# Fitting a minibinder to a strand of a YhgA-like domain

An exposed β-strand poses a double chemical problem. Its backbone offers hydrogen bonds that demand precise alignment, while its side chains mix greasy, aromatic and charged groups that each need suitable company. Here that strand belongs to a putative transposase, a YhgA-like domain-containing protein from Chromatiaceae, and a 64-residue minibinder meets it with a strand and a helix.

Every structure and binding outcome here is computed, and nothing has been measured.

The target sequence: MVDPADAPATLALHIYILFEHKSRTDYWVLLQLLRYILLQGEAYRKQHPEAKTLPPVYPLVLYHGQRLWRMPSDFHALIRPLPEALKPFVPQFRYALQDLSPRSDAEIMGDVLTRLVQLALRWIFSD

The starting binder: NDDEKEMKRLVKLGKKRARKIARKVGKILLKLGQNVKIKIITFVRDENGNVKTVEQTFIYKLKQ

Here is the predicted structure of the unmutated complex.
């Protein structure tokens, strides 16, 4: 039996979806995603002025184009040269890619959901 | 015009996909005993590079 005073804390999860239409790929999607992550962090601070942390984010690109998406998914790929000594001082994040064109919507959504649940479980049980 | 109609279609599709993601993730986390608030921010980009932002919030809480 759960006492109302012992109810579990609510997990705040932010999922940023970039829905890329048609066959257009975008090498600079990583820079655009960084911009969005920053803007949402500032908005979160305004909405929660007492908060001392930011919620985790999961950047997701849903691609529905004919061309193969060959763009890098790791932000460090945009920074050249990037010596090992500088890596801790530059932004680092990745996005997940889901290519919708050759697969059914159900298959693609299953893969995305599996990854998100795995990450959420790690988050809950990890320190 | 045609660009505006296409953007509205893409927004509708994006909202539908976001709802499916939130529902599945939320139901799984609830079954594991975790209350969750999922904020999905969708950036819909058309062929011309125009971007429309859609924010949706989904709340899944254990019943008391």
């Amino acid at each position: 039996m759960v006492d109302p005073a012992d109810a579990p804390a609510t997990l705040a999860l932010h999922i940023y979806i970039l829905f890329e239409h048609k066959s257009r790929t975008d090498y600079w999607v990583l820079l655009q995603l960084l911009r969005y992550i920053l803007l949402q962090g500032e908005a979160y601070r305004k909405q929660h002025p007492e908060a001392k942390t930011l919620p985790p984010v999961y950047p997701l690109v849903l691609y529905h184009g004919q061309r193969l998406w060959r763009m890098p998914s790791d932000f460090h790929a945009l920074i050249r040269p990037l010596p090992e000594a500088l890596k801790p001082f530059v932004p680092q994040f990745r996005y997940a890619l889901q290519d919708l064109s050759p697969r059914s919507d159900a298959e693609i959504m299953g893969d995305v959901l599996t990854r998100l649940v795995q990450l959420a479980l790690r988050w809950i049980f990890s320190d | 015009n045609d660009d505006e109609k296409e953007m509205k279609r893409l927004v509708k599709l994006g909202k539908k996909r976001a709802r499916k993601i939130a529902r599945k993730v939320g139901k799984i986390l609830l079954k594991l005993g975790q209350n969750v608030k999922i904020k999905i921010i969708t950036f819909v980009r058309d062929e011309n590079g125009n971007v429309k932002t859609v924010e949706q919030t989904f709340i899944y809480k254990l019943k008391q």

Each round makes substitutions in the incumbent, the best binder so far, and compares the variant with it.

## Round 1: A18→L + K61→E

Binder A18, in the helix, grazes target I17, and binder K61, in a loop, grazes target T10. What is the expected outcome of A18→L + K61→E?

Probably diminished binding, so the starting design stays. The variant cannot be placed on the target with confidence. Leucine may crowd a space that suits alanine, although the charge reversal could also be responsible.

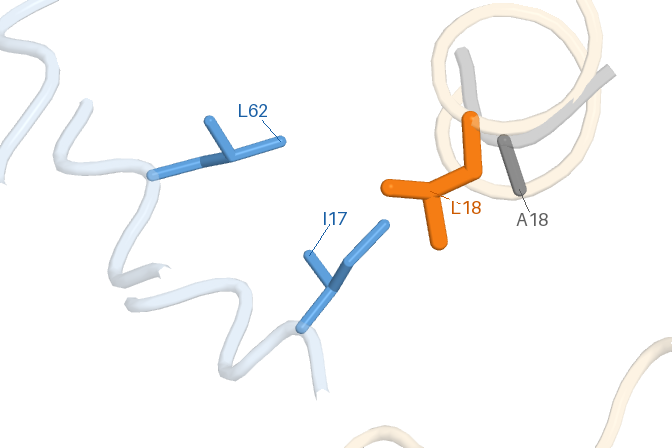
A18→L near target I17 and L62, with the variant overlaid on the earlier pose, the old side chain gray, the new one orange and target residues blue. Dashes in these pictures mark polar contacts in a single prediction; the description keeps to bonds found in a majority of the models.

## Round 2: K37→R + I41→F

In the binder's strand, K37 makes backbone hydrogen bonds with target L11 and L13. Binder I41 does likewise with target I15 and I17, and touches Y16 and Q40. Would K37→R + I41→F be preferred over the incumbent?

No, neither is predicted to bind better. The backbone pairing survives, R37 reaches target T10, and F41 takes over from binder K39 against target H14. The larger side chains seem to rearrange contacts without improving the fit.

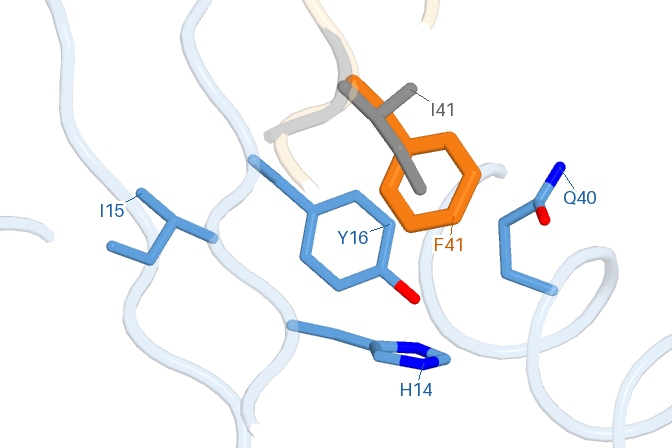
I41→F with target H14, I15, Y16 and Q40.

## Round 3: F43→H + K61→I

Binder F43 pairs its backbone with target I17 and F19 and rests its ring against Y16, L18 and Y36. Binder K61 only skims target T10. Does F43→H + K61→I impair binding?

No, predicted binding is left intact, and the tie keeps the incumbent. H43 retains the pairing and target Y36 but lets go of Y16 and L18, while I61 remains peripheral. This suggests that some of phenylalanine's contacts are dispensable.

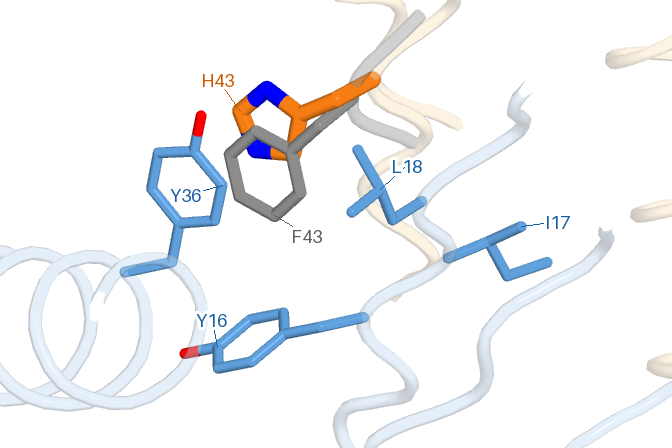
F43→H with target Y16, I17, L18 and Y36.

## Round 4: E6→T + R45→W

In the binder's helix, E6 hydrogen-bonds to target H21. In its strand, R45 pairs with the backbone of target F19 and H21 and forms salt bridges with E20 and D26, though the target's positive R24 is close. Does E6→T + R45→W affect binding?

It seems to: modelled binding weakens. T6 merely touches target H21. W45 lies against target E20, D26 and Q32, without the salt bridges or backbone bonds. Bulk is probably a poor replacement for the polar interactions lost at both positions.

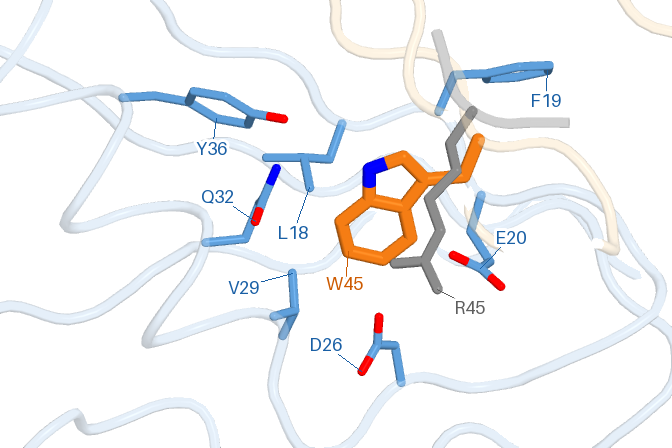
R45→W with target F19, E20, D26, Q32 and Y36.

## Round 5: V44→E + R45→Y

Binder V44 leans on target F19, and its strand neighbour R45 engages the target's acidic E20 and D26. Is V44→E + R45→Y enhancing, neutral or detrimental?

Detrimental to predicted affinity. E44 finds no stable partner, Y45 touches only target H21, and binder E47 no longer rests against target K22. A likely explanation is that this end of the strand loosens when hydrophobic contact, salt bridges and backbone pairing go together.

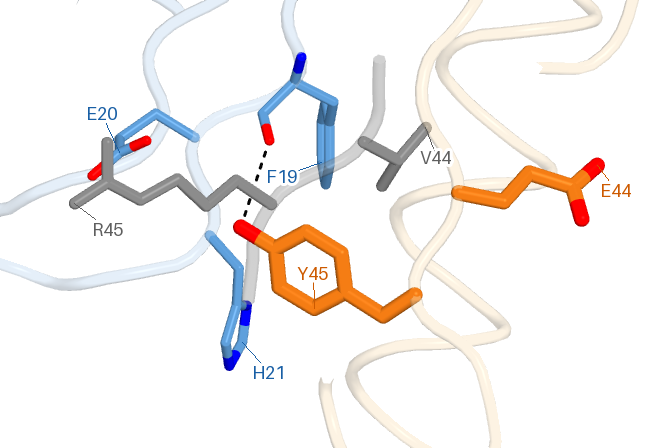
V44→E + R45→Y with target F19, E20 and H21, the old binder overlaid on the new pose.

## Round 6: L13→Y + R45→A

The binder's L13 meets target F19 from the helix, while its R45 supplies backbone pairing and salt bridges. What should we expect from L13→Y + R45→A?

Probably diminished binding, the prediction says. Y13 shifts to target L62 and L100. A45 keeps the backbone bonds and touches target E20 and Y36, but has no charge. Lost salt bridges are common to rounds 4 to 6, making them a plausible cause, although each variant also carries another substitution.

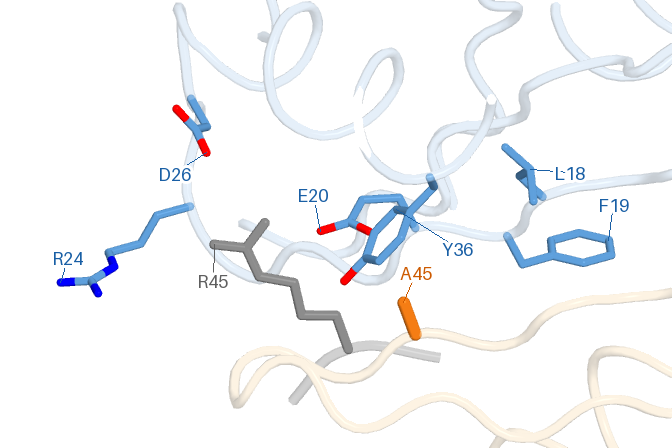
R45→A with target F19, E20, R24, D26 and Y36.

## Round 7: F43→P + E47→Y

Binder F43 sits against target Y16, L18 and Y36. In the loop beyond, binder E47 forms a salt bridge with target K22 and a backbone hydrogen bond to target R24. Would F43→P + E47→Y engage the target better than the incumbent?

No, they are predicted to bind about equally. P43 still touches target L18 and Y36 but loses its backbone pairing, consistent with proline having no amide hydrogen. Y47 makes no lasting contact. The contacts do not explain why these losses are tolerated.

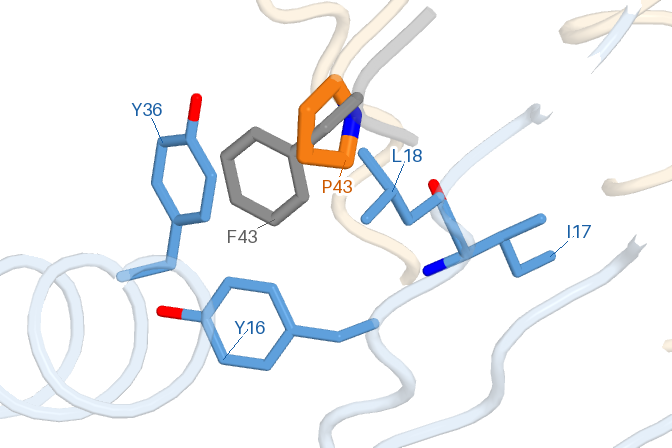
F43→P with target Y16, I17, L18 and Y36.

## Round 8: L10→Y + G49→E

Binder L10, in the helix, contacts target F19 and H21. G49, in the binder's second strand, brushes target R24. Does L10→Y + G49→E impair binding?

No, computed binding holds steady, and the starting design remains the incumbent. Y10 keeps leucine's partners and adds target H64, while E49 has no consistent contact. Binder R45 loses its backbone bond with target H21, so gains and losses may cancel.

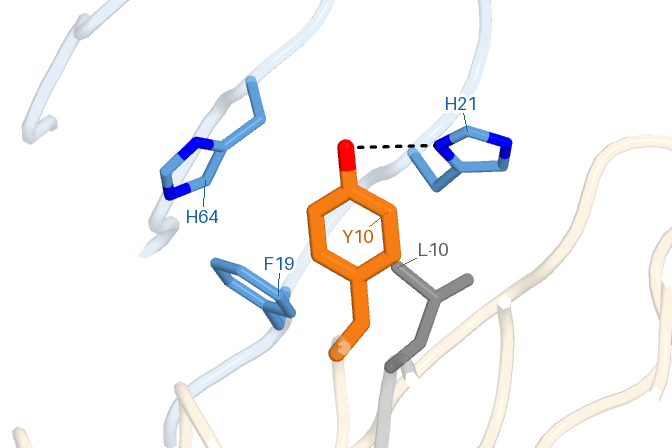
L10→Y with target F19, H21 and H64.

## Round 9: F43→T

The ring of binder F43 touches target Y16, L18 and Y36, but offers no polar partner to either tyrosine's hydroxyl. Does F43→T alone affect binding?

It seems to: predicted binding improves, and this variant becomes the incumbent. T43 keeps the backbone pairing, touches target Y16 and L18, and hydrogen-bonds to Y16. Binder E47 also gains a backbone bond with target H21. Threonine's hydroxyl and its preference for β-strands may explain a gain that the histidine and proline variants lack.

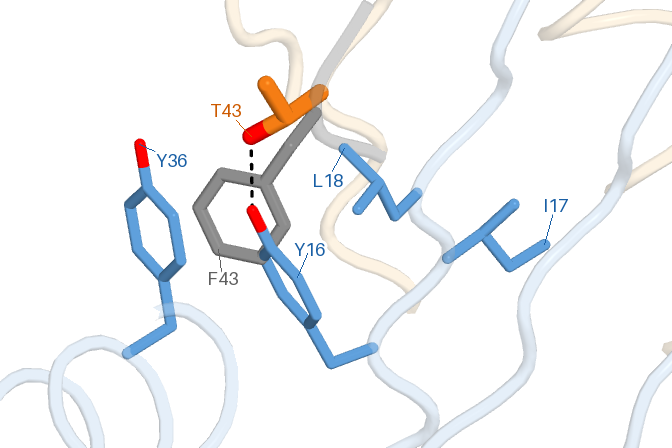
F43→T with target Y16, I17, L18 and Y36.

## Round 10: K37→E + I41→T

Binder K37 engages target L11 and L13 through its backbone, while the side chain of binder I41 meets target Y16 and Q40. How does K37→E + I41→T classify: enhancing, neutral or detrimental?

Neutral in the prediction, so the incumbent stands. Both positions stay paired with the target strand. T41 gives up target Q40 and hydrogen-bonds to H14, but binder T43 no longer nestles against target Y16. These changes may offset one another.

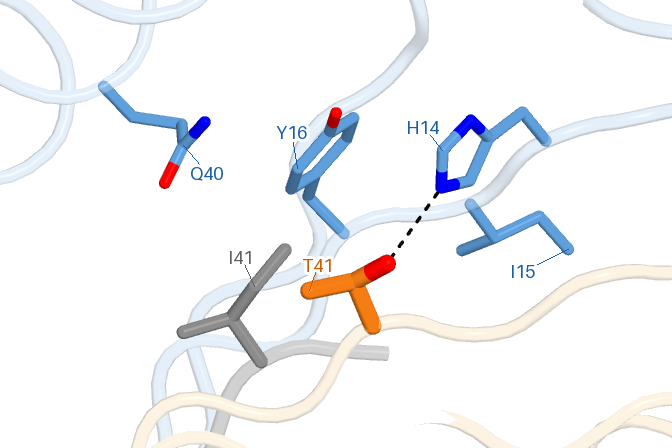
I41→T with target H14, I15, Y16 and Q40.

## Round 11: L29→K + L32→R

Near the end of the binder's helix, L29 contacts target A120 and I124, and L32 contacts target L121 and I124. What is the expected outcome of L29→K + L32→R?

Probably greatly diminished binding. No reliable arrangement of the complex emerges, so there are no new contacts to read. Charged groups are costly to strip of water, and placing them against this greasy patch likely disrupts the interface or the binder's own fold.

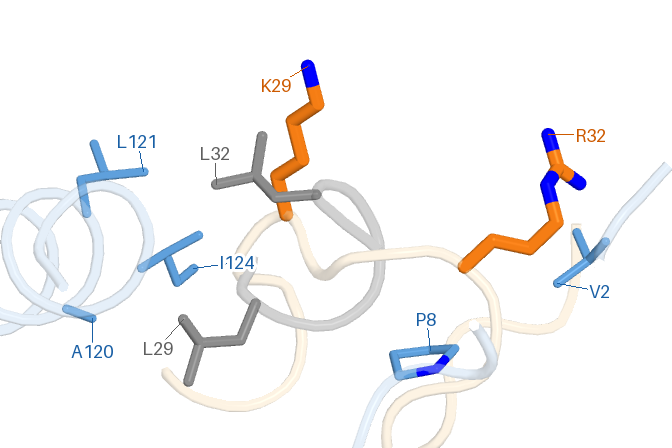
L29→K + L32→R near target A120, L121 and I124, with the variant overlaid on the earlier pose.

## Round 12: G14→A + I41→T

Binder G14, in the helix, hardly reaches target F19, and binder I41 lies against target Y16 and Q40. Would G14→A + I41→T be preferred over the incumbent?

Yes, it is predicted to bind better, and both substitutions join F43→T. A14 meets target F19 as the binder's L13 withdraws, and T41 hydrogen-bonds to target H14. Elsewhere, binder I21 moves from target L113 to Y58.

Alanine adds a methyl group and favors a helix more than glycine does, which may account for the difference from round 10. But K37→E could have masked a benefit from threonine there, so neither substitution earns sole credit.

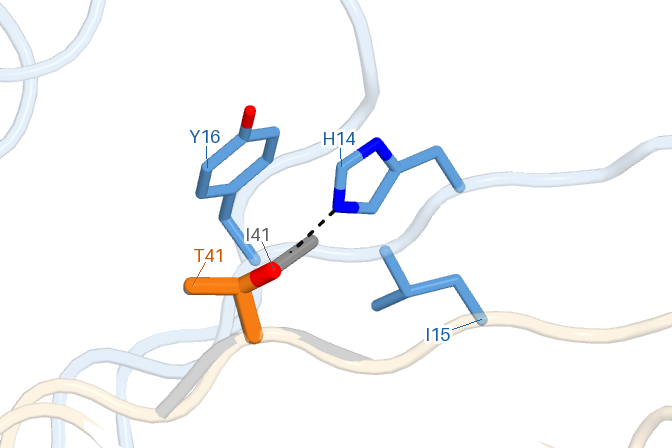
I41→T with target H14, I15 and Y16, the old binder overlaid on the new pose.

## Round 13: L13→I + I40→S

The binder's L13 now only skims target F19 and L62, while its strand residue I40 presses against target I17. Does L13→I + I40→S impair binding?

Yes, predicted binding suffers. I13 makes firmer contact with target F19 and L62, but S40 scarcely reaches target I15 and I17. Losing a hydrophobic side chain in the middle of the strand probably outweighs any gain in the helix.

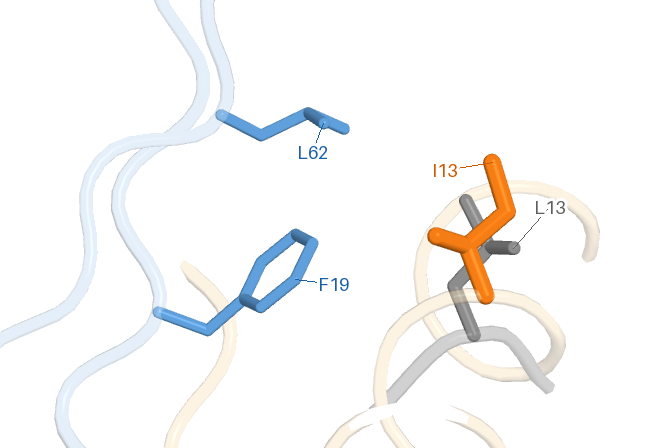
L13→I with target F19 and L62.

## Round 14: Q34→L

Binder Q34, in the loop between helix and strand, hydrogen-bonds to the backbone of target A9 and touches target L11. Does Q34→L make a difference?

It seems to: modelled binding weakens sharply. L34 leaves both partners for target I124, and binder V36 and I38 lose their contacts with target L11 and L13, respectively. Glutamine's amide appears to anchor the start of the strand, which leucine's hydrocarbon side chain cannot do.

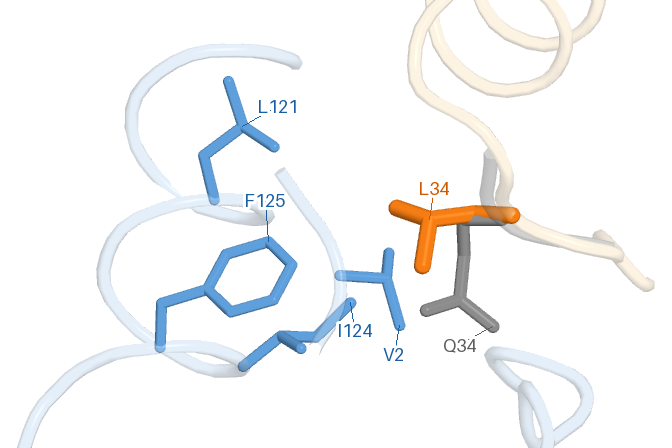
Q34→L with target V2, L121, I124 and F125, the old binder overlaid on the new pose.

## Round 15: L13→E

The binder's L13 remains at the fringe of target F19 and L62. Is L13→E enhancing, neutral or detrimental?

Neutral for predicted affinity, and the incumbent stays. E13 touches target F19, perhaps with its methylene groups while its charge stays in water. This tolerance strengthens the suspicion that I40→S causes the loss in round 13.

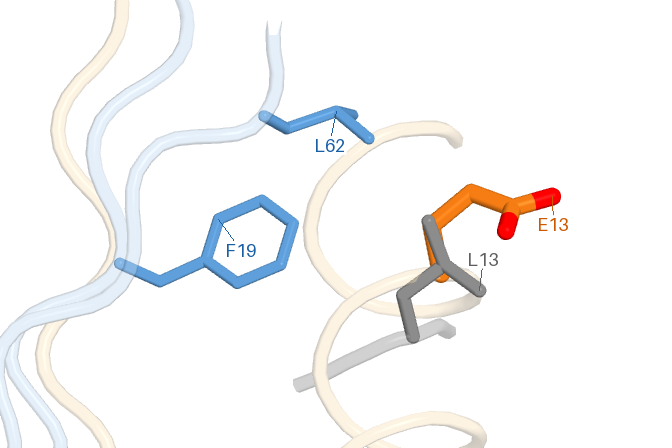
L13→E with target F19 and L62.

## Round 16: I21→L + L29→Y

Along the binder's helix, I21 contacts target Y58, and L29 now lightly brushes target L11 and L13. What is the expected outcome of I21→L + L29→Y?

Probably improved binding, and both substitutions are kept. L21 reaches target I17 as well as Y58, and Y29 settles against target L11. The helix seems to cover the hydrophobic face of the target strand more fully, though the two contributions cannot be separated.

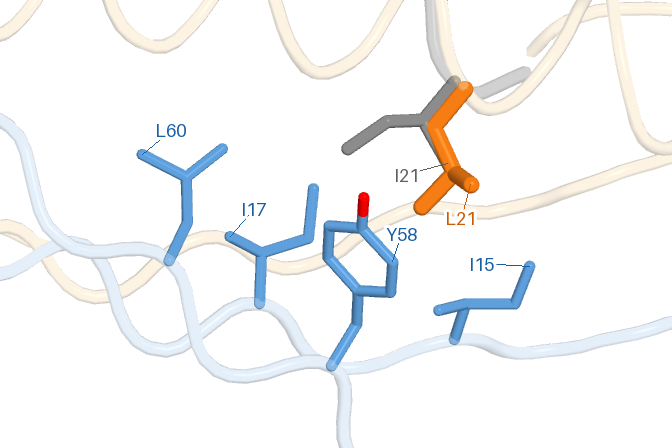
I21→L with target I15, I17, Y58 and L60.

## The resulting design

The best design overall carries G14→A + I21→L + L29→Y + I41→T + F43→T. It is predicted to bind far better than the start, and its interface is modelled with confidence.

Its sequence: NDDEKEMKRLVKLAKKRARKLARKVGKIYLKLGQNVKIKITTTVRDENGNVKTVEQTFIYKLKQ

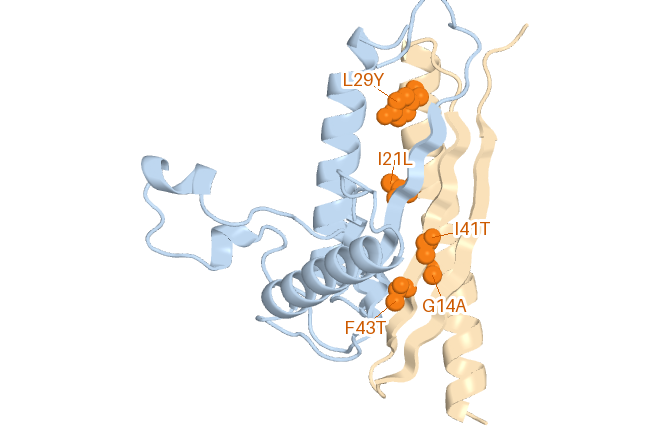
The whole final complex, with the target pale blue, the binder pale orange and side chains that differ from the start as orange spheres.

## What this target wants

The predictions favor a binder whose backbone pairs, from positions 35 to 45, with the target from L11 to H21, with polar anchors at both ends. Binder Q34, bonded to the backbone of target A9, has the most direct support. Binder R45 complements target E20, and every variant lacking it fares worse.

Between these anchors, the strand's two faces call for different chemistry. Threonines at binder positions 41 and 43 suit the side bearing target H14 and Y16. Hydrophobic residues at binder positions 36, 38, 40 and 44 suit the side bearing target L11, L13, I15, I17 and F19. The binder's helix covers that same face with L10, a small A14, L21 and Y29, while its positions 13 and 37 tolerate some variety.

The predictions argue against making binder position 34 greasy. On the less direct evidence of paired substitutions, they also disfavor positive charges at 29 and 32, serine at 40, removing arginine from 45, and possibly extra bulk at 18 or an acid at 44.